The binder covered a surface of an ABC transporter permease from Cyanophyceae that combined a helical face, where hydrophobic side chains lay among acidic ones, with an exposed strand edge and a nonpolar patch beside it. The binder was an 83-residue minibinder, and each step changed the best design so far. All structures and binding outcomes described here were predicted by a computer model, not measured.

Target sequence: MINSLTSVSIDEFLQRIGSQPNGNTWSALITANLDSQQLVDDLQETLTIFAECEVGCFSANDETNTLVQQIKKATEDYLILWNFEQWDKNNWYEFDCMRSSLMRKRGLVLILSPESAKTMFCYAPNIVSWLGSRVYSFLKDTELLSFEEIQERLATLRGWSGFTDSQIIEMAETRTLPPEPEYAEWLVLMERGDLI

Starting binder: SVLYFRFRGRVVAEEVPDNPIIIEIAKIVLDREGLGPTETKELLRKLSREEKELVVELLERLLERYGYDPFVDVHYRATKKML

In silico complex, binder last:
Amino acid sequence: MINSLTSVSIDEFLQRIGSQPNGNTWSALITANLDSQQLVDDLQETLTIFAECEVGCFSANDETNTLVQQIKKATEDYLILWNFEQWDKNNWYEFDCMRSSLMRKRGLVLILSPESAKTMFCYAPNIVSWLGSRVYSFLKDTELLSFEEIQERLATLRGWSGFTDSQIIEMAETRTLPPEPEYAEWLVLMERGDLI
Amino acid sequence: SVLYFRFRGRVVAEEVPDNPIIIEIAKIVLDREGLGPTETKELLRKLSREEKELVVELLERLLERYGYDPFVDVHYRATKKML
């Protein structure tokens, strides 16, 4: 149950990496949506800002030895390794066997889909042991609402309460509105947060 | 312009300057599109200094009202650097 044991968000990873000294810290980030070079480049810039060091990126592709040589030759203090989707049991076994030759002063982060994370957890037990609790997932804390979603939420509130929009406004103006968070939300949706 | 979003299970609203580019930046930040400031920096290049200052004010308000968020902070730092 990888995700249930590691419900720690990427926000915590970013905060921790900024306060970490040297120490060869390996972390994993599990996300379904980090499947393009553009997103990896974006993360690289973010990590450079928070870690305050040079950050390198290497694609795993389908060849373990190529990745290992890139890591050994890298001069960056911290690395992002991504694109493990083609790695099978043998790739992970080989990488796991070589891990101690890949230690770095700051460390690295493995970017994994849920599927590639499952494969790693099955076939790279020593890397998994090194990761410890430093397995993070990308969890969104916010969600923009479209016009349609706003209208659906309003309809739900009307159905839930049995009141109309006009009744809610009148009750808020006369201070008879029950102190439920749903009514404050309703007022915000009607642009009458001033009445709260 | 007003953007509505769900924060920790509740719907909240933020007033955003009525500028299409600033609205797009706000959407990127609030919907957490991407993992860093690249798209925001491209949009910021299209803004005047005064318009960038409005983006800074918006991002400061988000950090103050909803607590520290490192992804909001990365957009803030990028915008400040481009002033």

The binder's first strand paired with target E143 and L145. A loop and the start of its second helix lay against target D42 to T46, while its fourth helix covered target I10, L14, I49 and F50.

## Step 1: D31->K

Binder D31, in the first helix, formed a salt bridge and a backbone hydrogen bond with target K140 and touched target L144. With lysine there, predicted binding was reduced. No reliable complex emerged, although repulsion between the two lysines was a plausible cause.

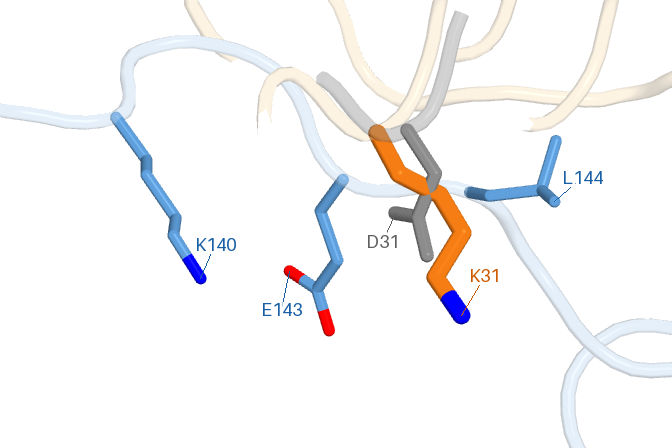
D31->K near target K140, E143 and L144, with the old side chain gray, the new one orange and target residues blue. Here and below, any dashes link polar atoms that lie close in one sampled model; only those that persist from model to model count as bonds in the text.

## Step 2: D31->Q + T38->R

This step replaced the same aspartate along with binder T38, a second-helix residue hydrogen-bonded to target D42 through both backbone and side chain. The variant scored below the starting design. Its placement was uncertain, and neither change could be blamed alone.

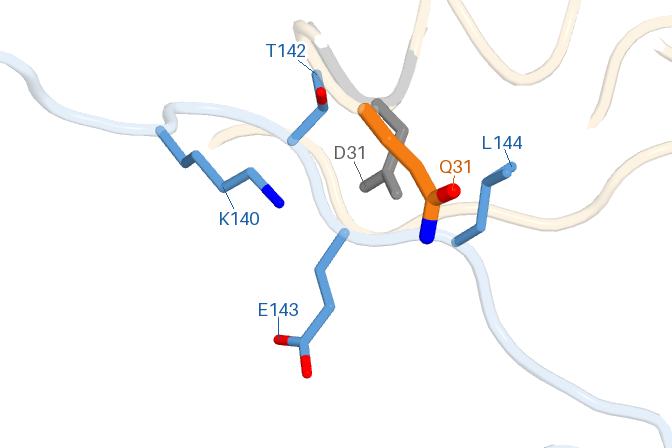
D31->Q beside target K140, T142, E143 and L144.

## Step 3: L35->N

Binder L35 reached from a loop to target L43 and F138, while its backbone bonded to target D42 and T46. The modelled interaction got weaker with asparagine. There was no dependable structure to inspect, but a polar amide probably suited these hydrophobic neighbors poorly.

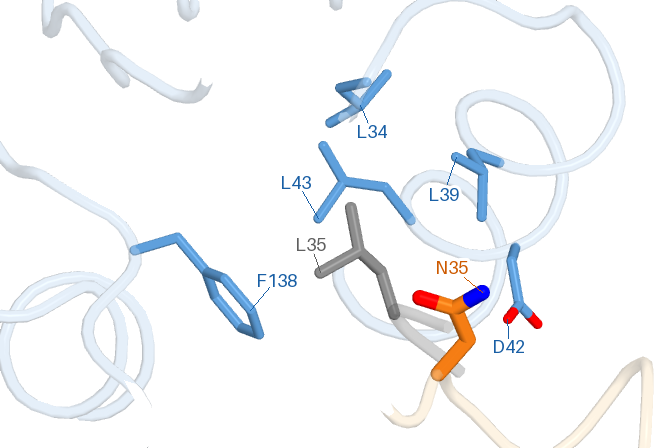
L35->N laid onto the earlier design's pose, among target L34, L39, D42, L43 and F138.

## Step 4: P37->H

Binder P37, at the start of the second helix, rested against target E45. Histidine left predicted binding essentially unchanged and was not kept. It still touched E45 and added a hydrogen bond to the backbone of target D42. Losses elsewhere, including the salt bridge from binder D31 to target K140, may have offset that gain.

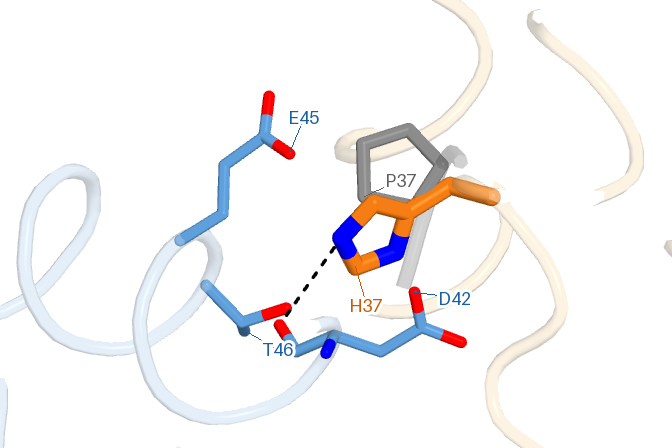
P37->H with target D42, E45 and T46.

## Step 5: F5->M

On the binder's first strand, F5 lay against target T142 and L144. The methionine variant was expected to be a weaker binder. The model could not place it securely; a flexible chain may have supported the strand pairing less well than a rigid ring.

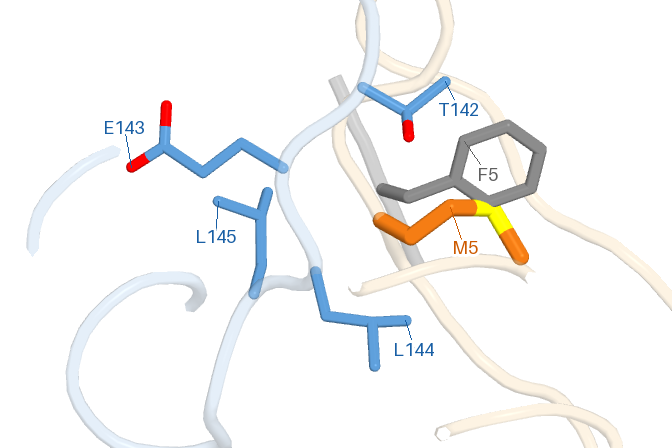
F5->M laid onto the earlier design's pose, alongside target T142 to L145.

## Step 6: A13->L + L30->A

Binder A13, on the second strand, only grazed target V188. Binder L30, in the first helix, touched target L144 and made a backbone hydrogen bond to target T142. Together, the changes were predicted to diminish binding, and the contacts were unresolved. Losing the leucine's bulk at position 30 could have mattered, but that change was not tested separately.

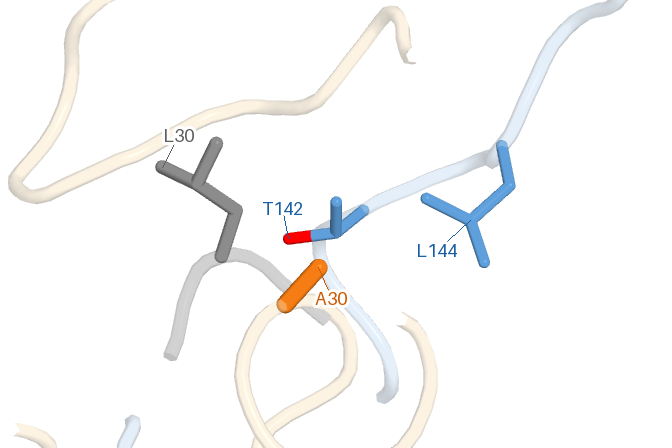
L30->A next to target T142 and L144.

## Step 7: A13->M + R32->K

Here binder A13 was changed together with R32, a loop residue that formed a salt bridge with target D11 and bonded to the backbone of target L139. The variant scored about level with the starting design, which was retained. M13 made fuller contact with target V188, whereas K32 lost both arginine interactions and merely brushed target K140. Gain and loss may have cancelled.

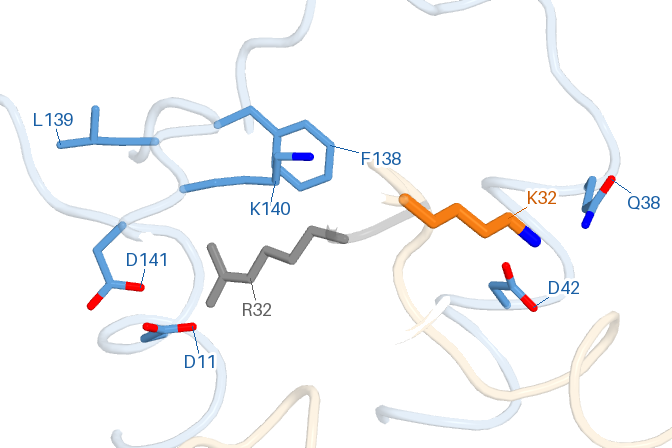
R32->K with target residues including D11, L139, K140 and D141.

## Step 8: T38->H

Binder T38, the hydrogen-bonding partner of target D42, was next replaced on its own. Predicted binding was reduced. No trustworthy arrangement was found, but a small hydroxyl side chain presumably fitted beside the aspartate better than a bulky ring.

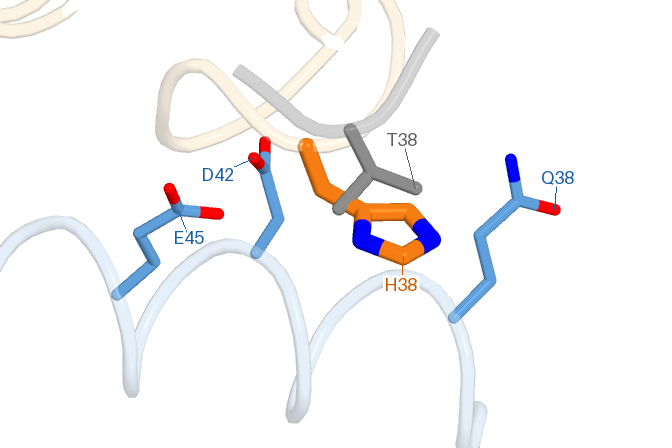
T38->H near target Q38, D42 and E45.

## Step 9: R8->K + D73->E

Binder R8, in a loop, had only marginal contact with target D141, as did binder D73, in the fourth helix, with target F50. The modelled interaction got weaker, and the binder's position became uncertain. Both changes preserved charge, and the sparse contacts did not explain the result.

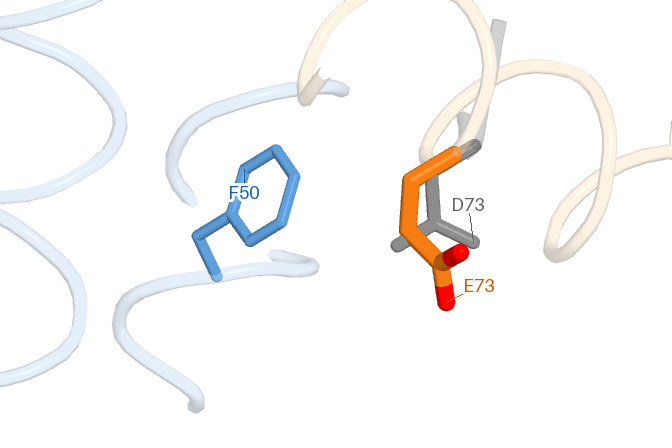
D73->E beside target F50.

## Step 10: Y4->R

Binder Y4, on the first strand, paired backbone to backbone with target L145. Its ring touched target L145, I150, V188 and L189, and it hydrogen-bonded to target E191. With arginine, predicted binding was about the same, so the starting design stayed. The binder shifted, however: R4 made a backbone pairing and a salt bridge with target E143, while binder V2 took over contacts with target L145 and I150. This rearrangement probably compensated for the missing ring.

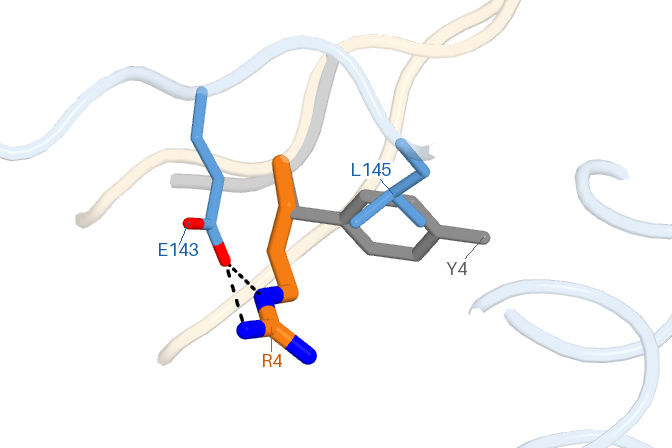
Y4->R with target E143 and L145, the old binder laid onto the new pose.

## Step 11: Y4->F

This change removed only the hydroxyl through which binder Y4 bonded to target E191. The variant scored above the starting design and became the best design so far. F4 kept the backbone pairing and hydrophobic contacts and now leaned against E191, while binder R6 gained a salt bridge with target E185. The largely nonpolar site apparently had little need of the hydroxyl.

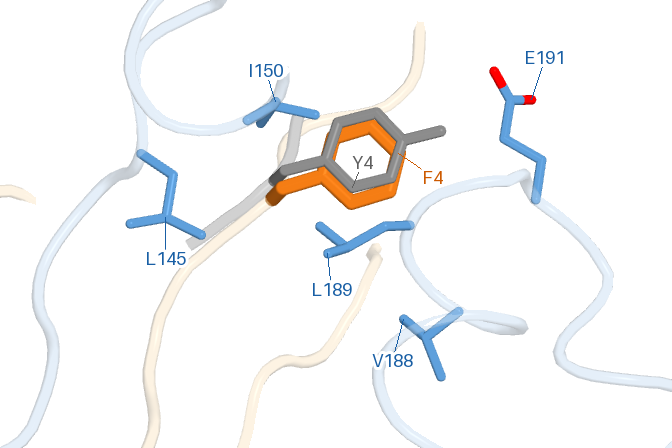
Y4->F among target L145, I150, V188, L189 and E191.

## Step 12: V12->Y + D31->G

In the F4 design, binder V12 on the second strand scarcely reached target V188, and binder D31 made a backbone hydrogen bond to target K140. Predicted binding was greatly improved, and both changes were carried forward. Y12 remained peripheral and G31 kept the backbone bond, so their own contacts explained little. Elsewhere, binder R32 gained a salt bridge with target D141 and contact with target T142. Glycine may have let the adjoining loop settle, but its contribution could not be separated from the tyrosine's.

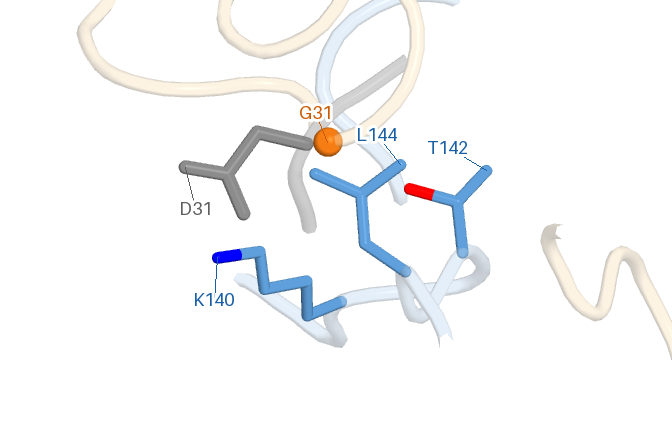
D31->G near target K140, T142 and L144.

## Step 13: G31->V + T38->R

Binder G31 held the backbone bond to target K140, and binder T38 still bonded to target D42. The variant scored far below the best design so far and was set aside. V31 touched target L144 but lost the K140 bond. R38 formed a salt bridge with D42, yet the hydrogen bonds to that aspartate from binder T38 and G36 disappeared. Either larger side chain could have disturbed the close backbone fit.

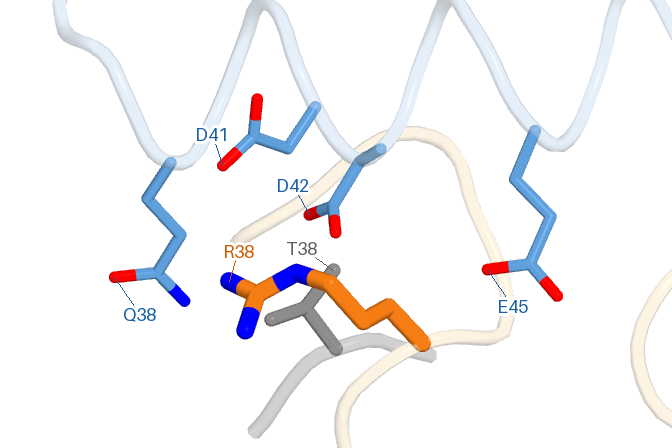
T38->R with target Q38, D41, D42 and E45.

## Step 14: F7->R

Binder F7, on the first strand, lay against target D141. Arginine was predicted to boost binding and was kept. R7 touched and hydrogen-bonded to target T142, although binder L30 lost its backbone bond to that residue. This polar stretch of the target probably suited a hydrogen-bond donor better than a phenyl ring.

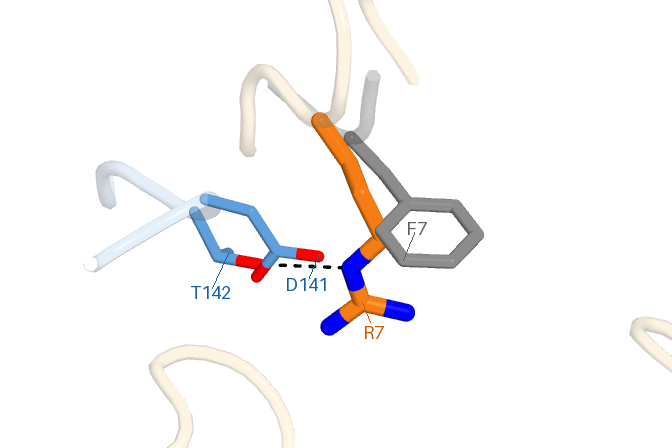
F7->R beside target D141 and T142.

## Step 15: P37->I + D69->S

Binder P37 touched target E45, and binder D69, in a loop, made slight contact with target D11. The modelled interaction got stronger than with the R7 design, and both changes were kept. I37 lay across target D42 and E45, while S69 hydrogen-bonded to D11. Broader packing, replacement of an acid near another acid, or both could have helped; neither change was tested alone.

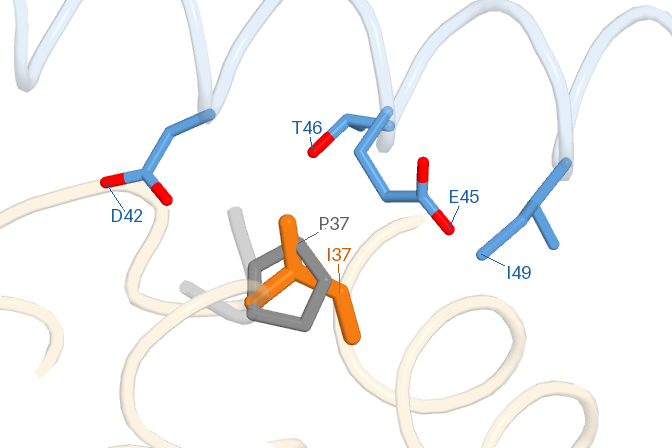
P37->I with target D42, E45, T46 and I49.

## What the target favored

The best design overall carried Y4->F + F7->R + V12->Y + D31->G + P37->I + D69->S. It was expected to be a much stronger binder than the starting design, and its interface was modelled with confidence.

Final binder: SVLFFRRRGRVYAEEVPDNPIIIEIAKIVLGREGLGITETKELLRKLSREEKELVVELLERLLERYGYSPFVDVHYRATKKML

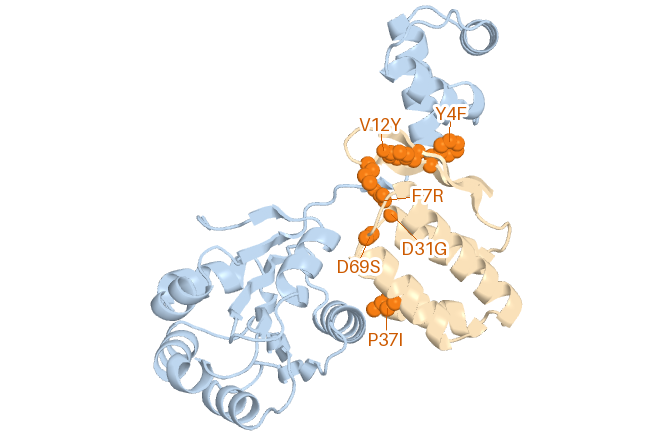
The whole final complex, with the target pale blue, the binder pale orange and side chains that differ from the start as orange spheres.

Along the target's strand edge, the predictions favored backbone pairing supported by aromatic side chains: binder F4 against target L145, I150 and L189, and binder F5 against target L144. Arginine suited binder position 7, beside target T142. On the helical face, they favored hydrophobic leucine at binder position 35 and small, hydrogen-bonding threonine at 38, next to target D42. Binder P70, F71 and V74 also covered this face but were never varied. Glycine at binder position 31 with tyrosine at 12, and isoleucine at 37 with serine at 69, were supported only as pairs.

The predictions argued against methionine at binder position 5, lysine at 31, asparagine at 35 and histidine at 38. Both pairs containing arginine at 38 also scored lower, as did the pair that shortened binder L30 and the conservative pair at 8 and 73. Although much of this surface was acidic, adding positive charge was not enough: the favored designs combined polar contacts with hydrophobic packing and a close backbone fit.